User: The target is a DUF2203 family protein from Acidobacteriota, and the binder is a 69-residue minibinder.

Target: MSRRFTLAEAGRLLPHVGRLIREAVRLKAEMAEAEALLQGVSHQITLSGGMVVDRSRALEARSQRDSSARGLKSALEKIEQTGCVVKDLDVGLVDFPTLFRGSEVYLCWKLDEPAIRFWHGVDEGFAGRKPIDQEFLDNHRGEPAK

Starting binder: MKKSPIEKLKEKIDKIEEKREKLIKLLKEKGEDPLMVSFKDPIPDNLELEVTPDPDDPNKFHARAVPKQ

Backbone model:
């Protein structure tokens, strides 16, 4: 079972999670750039006449793809180890599981937001997120991982 | 079933790692050029890779996909 956070616990992790998310976003972009280059070479090789390949450039692209993929895997694993859930890496959307009135809901945070100020139900997502108000604060709790 | 964007990304990472491991194994067992192996997988099964050294630049080669004999 996943860890469930209080708002205070999630807030304390936010600088760490934010750094990991930003790193993951960058590594995904680097991996995609390198992959597109290699796929472009493979595509051109299949066209009539083929292409002249620069060995050093192709090796650098492969190294970047492989290294970025390993780094991205590591960053995602570190985020999972905190107990939060990455929902959308392209915009840096992260959910922290919590309990509200005995039911699991999510504290919702997106990269570059100054604090965790919203929550939503399991099926509501970002578009359905609601402001954290006093009723929420009075009735939410965390729970360690089982 | 429907997979989340994160699950799809993890699968892509796993495929990249599998390709890297296959590449290392082929290099150890057969002495194949690791770069050539990288371009073989996307090429359709009815084609094979033809590689010719560039006569003027050892850092370059010409590659094209040709029908299998």
């Amino acid at each position: 079972m996943s860890r469930r956070f209080t708002l205070a616990e999630a807030g304390r992790l936010l600088p760490h999670v934010g750094r990991l998310i930003r790193e993951a976003v960058r590594l995904k972009a680097e991996m995609a750039e390198a992959e597109a280059l290699l796929q472009g070479v493979s595509h051109q090789i299949t066209l009539s006449g083929g292409m002249v390949v620069d060995r050093s450039r192709a090796l650098e692209a492969r190294s970047q793809r492989d290294s970025s993929a390993r780094g991205l895997k590591s960053a995602l694993e570190k985020i999972e180890q905190t107990g939060c859930v990455v929902k959308d890496l392209d915009v840096g959307l992260v959910d922290f599981p919590t309990l509200f009135r005995g039911s699991e809901v999510y504290l919702c945070w997106k990269l570059d937001e100054p604090a965790i100020r919203f929550w939503h139900g399991v099926d509501e997502g970002f578009a359905g997120r609601k402001p954290i108000d006093q009723e929420f604060l009075d009735n939410h709790r965390g729970e360690p991982a089982k | 079933m429907k997979k989340s964007p994160i699950e799809k990304l993890k699968e892509k990472i796993d495929k990249i790692e599998e390709k890297r491991e296959k590449l290392i194994k082929l290099l150890k067992e057969k002495g194949e050029d690791p770069l050539m192996v990288s371009f073989k997988d996307p090429i359709p099964d009815n084609l094979e890779l033809e590689v010719t050294p560039d006569p003027d630049d050892p850092n370059k080669f010409h590659a094209r996909a040709v029908p299998k004999q």

What does the site look like?

Advisor: It combines helical surfaces with an exposed strand edge. The binder's first helix lies against target L72 and K73, its second helix meets target V41, I45 and R62, and its second strand pairs with target M51 and V53. Every structure here is modeled, and every binding effect is a prediction, not a measurement.

User: What do A63G and R64P do in the first round?

Advisor: They are predicted to destabilize the complex, so the starting design remains the current lead. Binder position 63 loses target I45, and its backbone hydrogen bond moves from target M51 to G49. Position 64 trades target G49 for T46. Glycine is flexible and proline lacks a backbone NH, so either could disturb strand pairing.

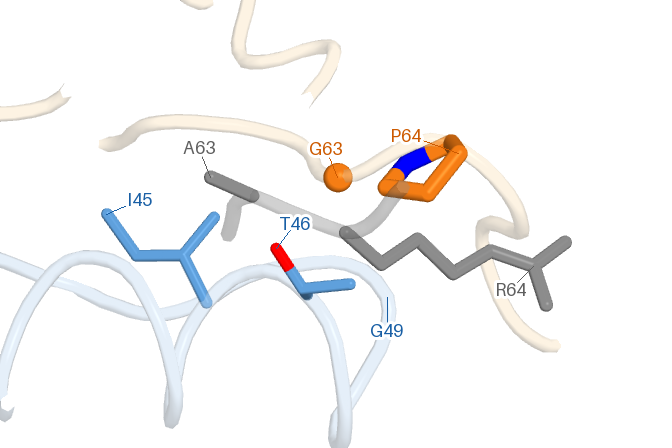
A63G and R64P near target I45, T46 and G49, with the old binder overlaid on the new pose, old side chains gray, new ones orange and target residues blue. These views use one predicted model apiece and draw its polar contacts as dashes; the description keeps to bonds found in a majority of the models.

User: And L9A with R20K?

Advisor: Predicted binding is about the same, and neither edit is kept. In the first helix, A9 gives up leucine's packing against target K28 and L72, while K20 retains a positive charge near target R70. New contacts from binder P5 and I6 may compensate.

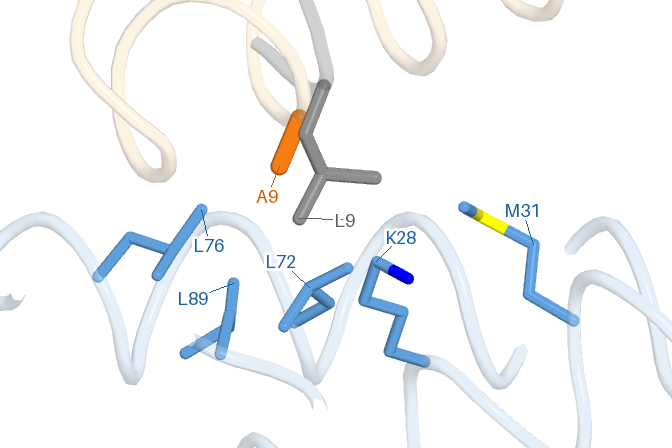
L9A beside target K28, M31, L72, L76 and L89.

User: What about E17F and R20H?

Advisor: This is a better predicted binder and becomes the current lead. Binder position 17 exchanges a salt bridge with target K73 for packing against D66, A69 and R70. Binder H20 hydrogen-bonds to target R65, and the like-charge pairing with target R70 disappears. Broader packing, reduced repulsion or both could be responsible.

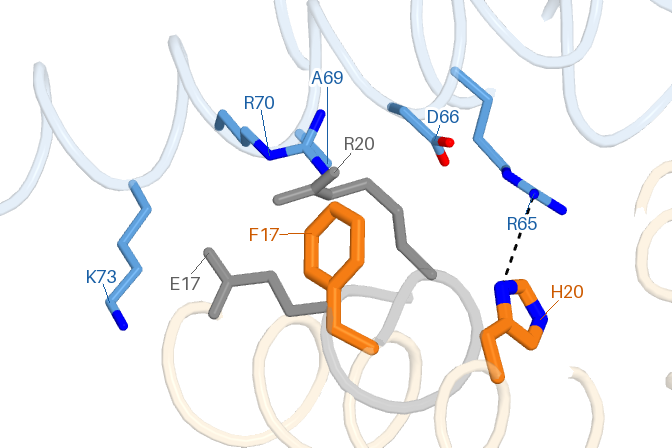
E17F and R20H with target R65, D66, A69, R70 and K73.

User: How do S38D, F39L and A65P fare?

Advisor: They leave predicted binding essentially unchanged, so the current lead stays. In the second helix, D38 adds salt bridges to target R62 and R65, but L39 loses target I45, V53 and A58. Binder P65 rests against target I45 and G49 without alanine's backbone hydrogen bond. Gains and losses may cancel.

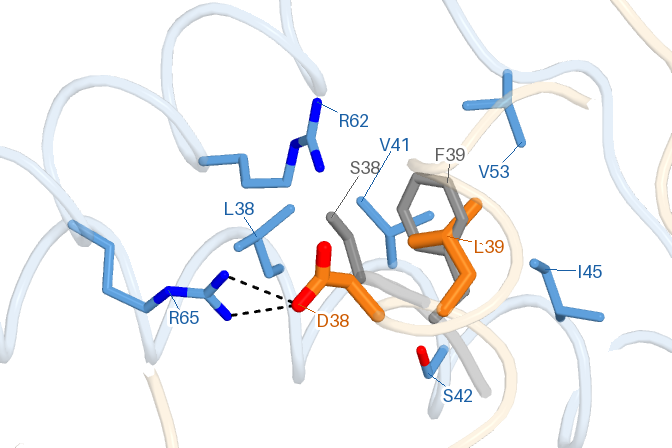
F39L and S38D among target L38, V41, S42, I45, V53, R62 and R65.

User: What happens with K10M, I13L and V37F?

Advisor: The variant is less likely to bind, by the model, and is dropped. Binder M10 cannot make lysine's salt bridge to target E80, and nearby binder I6 loses target L76, I79 and E80. Binder L13 keeps the same partners and F37 finds no steady one, which points tentatively to position 10.

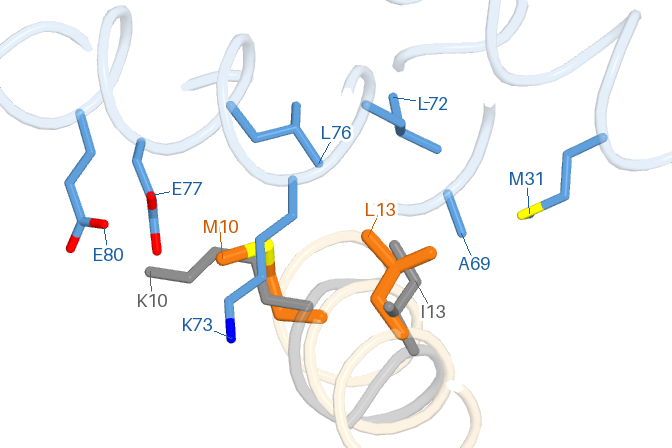
I13L and K10M facing target M31, A69, L72, K73, L76, E77 and E80.

User: And L35Y plus A65Y?

Advisor: Together they are predicted to impair binding, so neither carries forward. Binder Y35 gains hydrogen bonds to target R55 and R62 but loses packing against A58 and R62. Binder Y65 hydrogen-bonds to target S42 instead of the I45 backbone, while binder F39 and P42 lose their contacts with that serine. The large rings may fit poorly here.

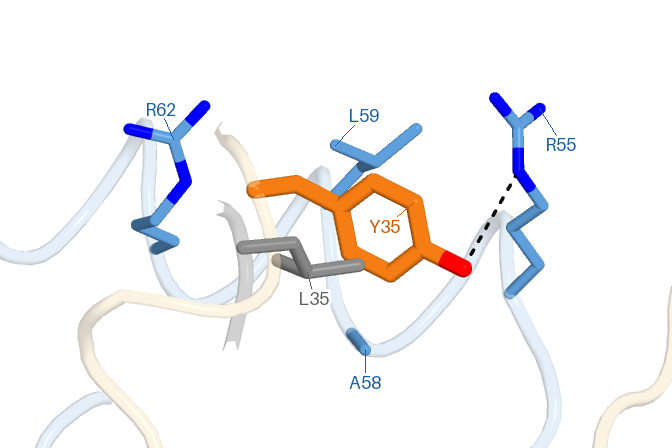
L35Y alongside target R55, A58, L59 and R62.

User: What comes of I6V, D33N and F61M?

Advisor: A poorer predicted binder, which is set aside. The shorter V6 no longer reaches target I79 and E80, and neutral N33 loses the binder loop's salt bridge to target R55. Binder M61 retains phenylalanine's partners, target V53 and R55. This round cannot separate the edits' contributions.

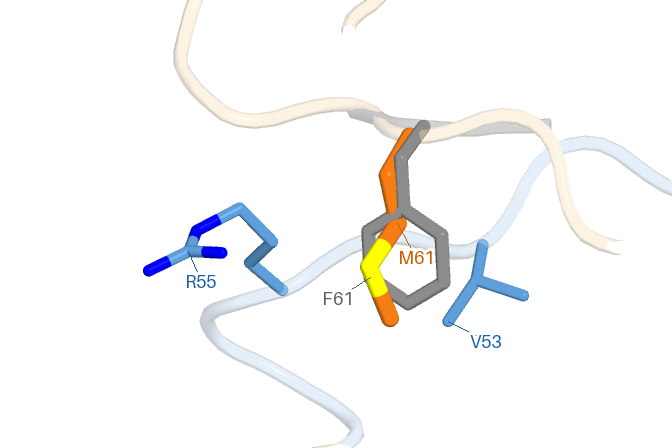
F61M next to target V53 and R55.

User: How about I6T with L9Y?

Advisor: The model finds binding about equally likely, and the current lead holds. Binder T6 only grazes target L76 and V86, where isoleucine packs. The larger Y9 leaves target L76 but reaches K28 and L89, perhaps making up the difference.

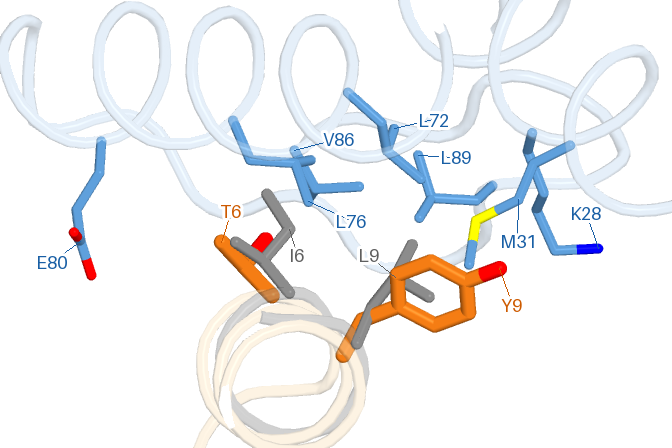
L9Y and I6T near target K28, M31, L72, L76, E80, V86 and L89.

User: What if L35Y is paired with F39H?

Advisor: That is predicted to destabilize the complex severely, and both edits are discarded. Binder Y35 keeps only target L59. Binder H39 keeps only target V53, losing V41, I45, A58 and a backbone hydrogen bond to S42. A polar ring probably suits this hydrophobic patch poorly, though the tyrosine may share the blame.

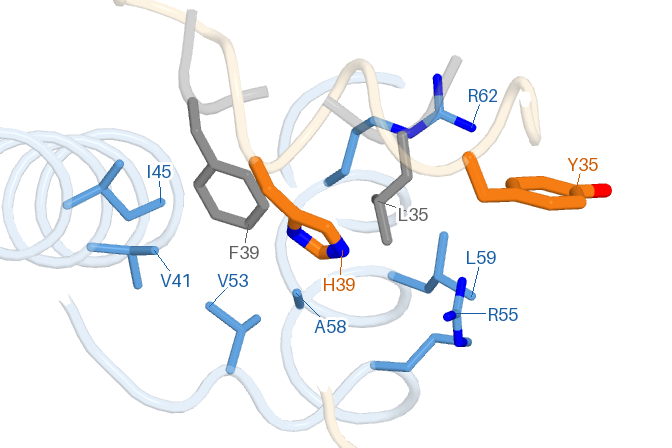
F39H and L35Y with target V41, I45, V53, R55, A58, L59 and R62.

User: And D33Q with N59D?

Advisor: They are predicted to impair binding, leaving the current lead in place. Both sit in binder loops. Q33 loses the salt bridge to target R55. D59 keeps its backbone bond to that arginine but loses hydrogen bonds to target D54 and S56. Aspartate lacks asparagine's side-chain donor and may also repel target D54.

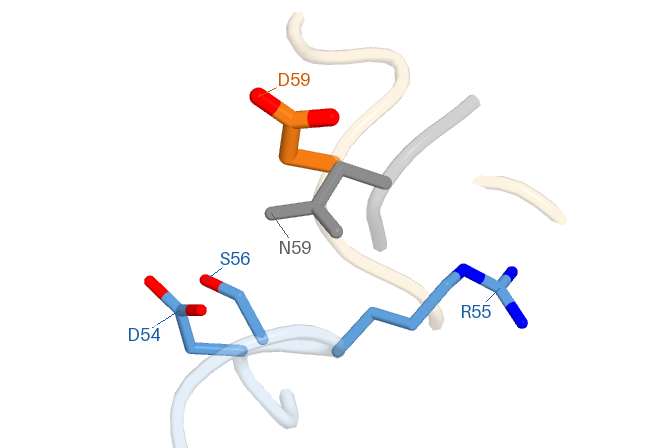
N59D beside target D54, R55 and S56.

User: What do P5D and F61G do?

Advisor: By the model, they make binding less likely, so they are not kept. Binder G61 preserves backbone pairing with target V53 but has no side chain to lay against V53 and R55. Binder D5 loses only glancing contact with target V86 and K87, making the missing ring the likelier cause.

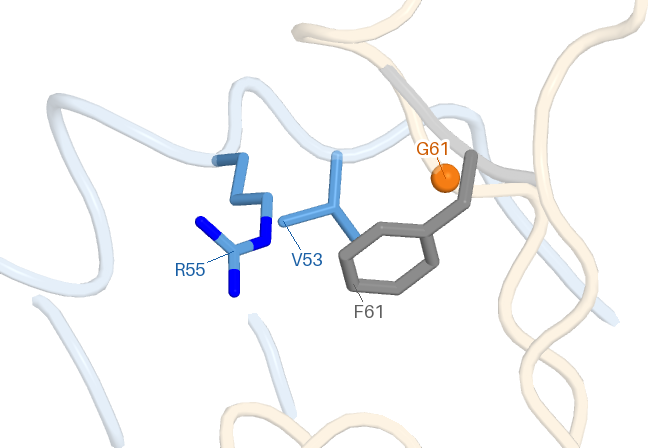
F61G with target V53 and R55.

User: How does the round with N59W and H62V go?

Advisor: It yields a poorer predicted binder, and the current lead stands. Binder W59 retains the backbone bond to target R55 but loses the hydrogen bonds to D54 and S56, just as aspartate does. Binder V62 only brushes target M51, which histidine packs against. Either loss could matter.

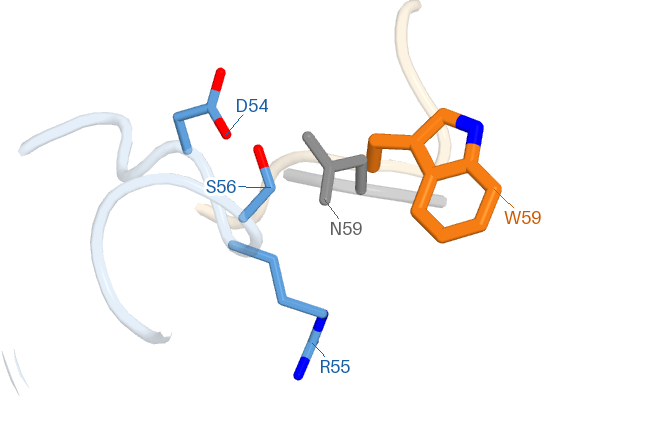
N59W near target D54, R55 and S56.

User: What about F17I, P34E and R64A?

Advisor: These are predicted to destabilize the complex and are dropped. Binder position 17 trades its packing against target D66, A69 and R70 for a backbone hydrogen bond to R65. Binder E34 loses the backbone bond to target R62, while position 64 has little contact either way. The whole pose shifts, and binder D33 loses its salt bridge, so the cause is hard to localize.

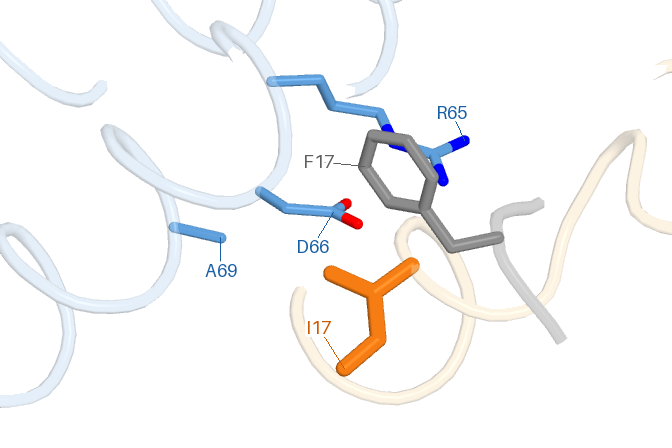
F17I by target R65, D66 and A69, with the old binder overlaid on the new pose.

User: And I16A together with S38D?

Advisor: The pair is predicted to stabilize the complex, and this becomes the current lead. Where serine makes little contact, binder D38 forms salt bridges with target R62 and R65, packs against L38 and makes a backbone hydrogen bond to S42. Binder A16 loses only a faint touch on target M31. Charge pairing is a plausible explanation, although S38D is never tested alone and its earlier combination is neutral.

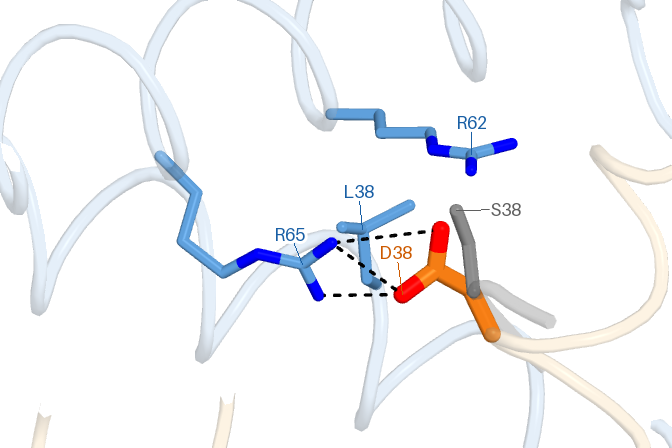
S38D among target L38, R62 and R65.

User: What follows from D38E, N59I and A65E?

Advisor: The variant is far less likely to bind, by the model, and is discarded. No reliable pose emerges, so its contacts cannot explain the result. In the current lead, these positions engage target R62 and R65, D54 through S56, and I45, respectively. A longer acid, a lost amide and a charge beside a hydrophobic residue are all possible culprits.

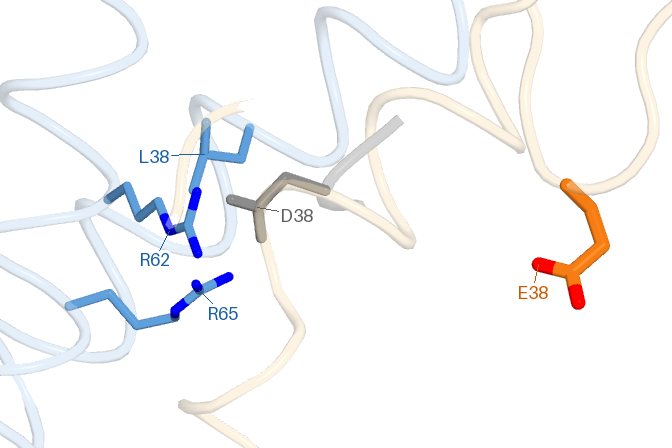
D38E near target L38, R62 and R65, with the variant overlaid on the earlier design's pose.

User: How do K60V and F61M compare with the current lead?

Advisor: They give a poorer predicted binder and are left out. Binder V60 loosens contact with target V52, and farther along the strand A65 loses its backbone bond to target I45. Binder M61 again keeps its partners. Still, every variant replacing F61 fares worse, which suggests, without isolating it, that the ring matters.

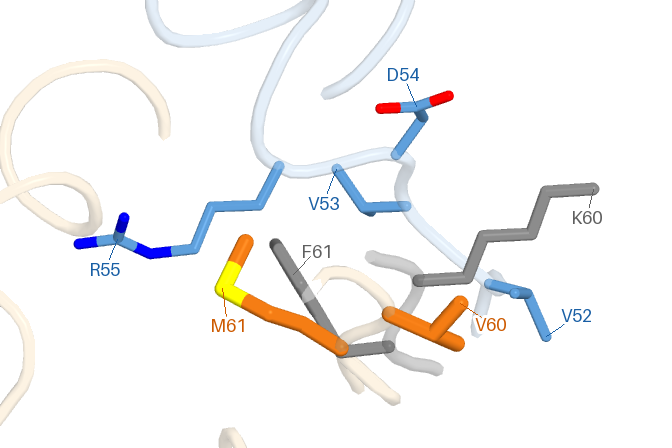
F61M and K60V along target V52, V53, D54 and R55.

User: And V37I with A65P?

Advisor: Predicted binding hardly changes, so neither is adopted. Binder I37 packs more fully against target R62, while P65 again swaps the backbone bond to target I45 for packing against I45 and G49. That bond appears dispensable when other contacts compensate.

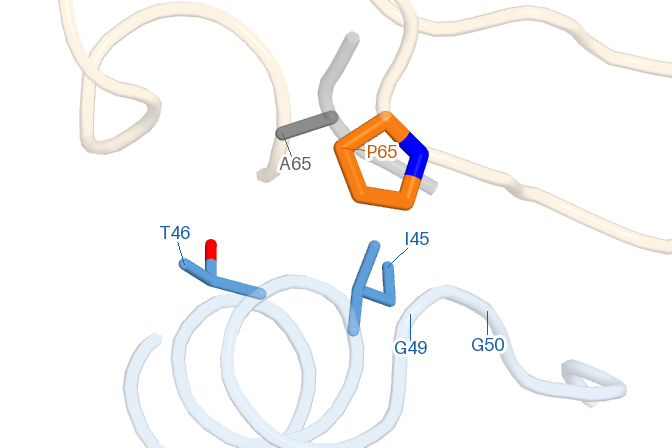
A65P beside target I45, T46, G49 and G50.

User: What about L9V, L35I and P42H?

Advisor: They are predicted to improve binding, and all join the current lead. Binder H42 keeps proline's contact with target S42, adds packing against E35 and Q39, and hydrogen-bonds to E35. Binder V9 retains target L72 and L76, while binder I35 retains target A58 and L59 but loses R55. Histidine's added reach may explain the gain, though no variant isolates it.

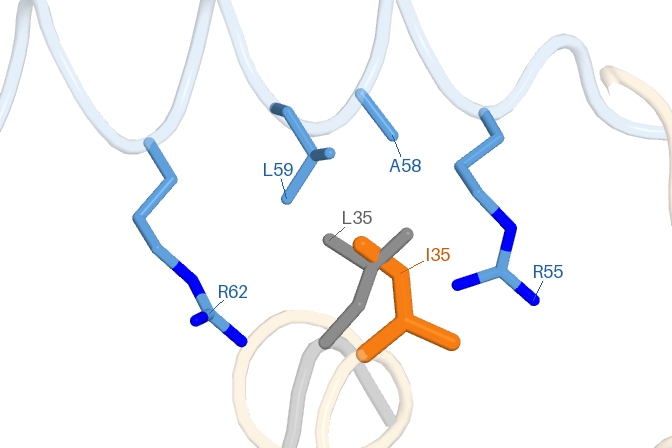
L35I with target R55, A58, L59 and R62.

User: Which design is best overall?

Advisor: The current lead, carrying L9V, I16A, E17F, R20H, L35I, S38D and P42H. It is a far better predicted binder than the start, with a confidently modeled interface.

Final binder: MKKSPIEKVKEKIDKAFEKHEKLIKLLKEKGEDPIMVDFKDHIPDNLELEVTPDPDDPNKFHARAVPKQ

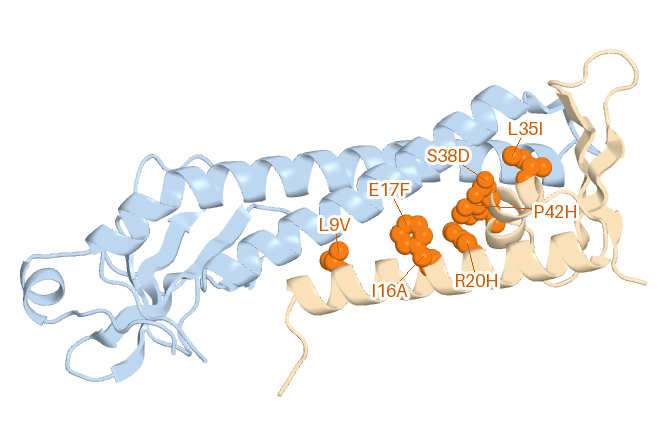
The whole final complex, with the target pale blue, the binder pale orange and side chains that differ from the start as orange spheres.

User: What does this target want from a binder?

Advisor: The edits come in groups, so individual preferences are inferences. On the binder's first helix, the predictions favor hydrophobic side chains at 6, 9 and 13 over the surface around target L72 and L76, lysine at 10 opposite target E80, and phenylalanine at 17.

Around the second helix, they favor aspartates at 33 and 38 for target R55, R62 and R65, leucine or isoleucine at 35, phenylalanine at 39 against target V41, and histidine at 42 near target E35. At the strand edge, they favor binder N59 for hydrogen bonding, F61 for packing, and intact backbone pairing through 61 and 63.

They disfavor combinations that put glycine at 61 or 63, proline at 64, tyrosine at 35 or histidine at 39, replace N59, or remove the charges at 10 and 33.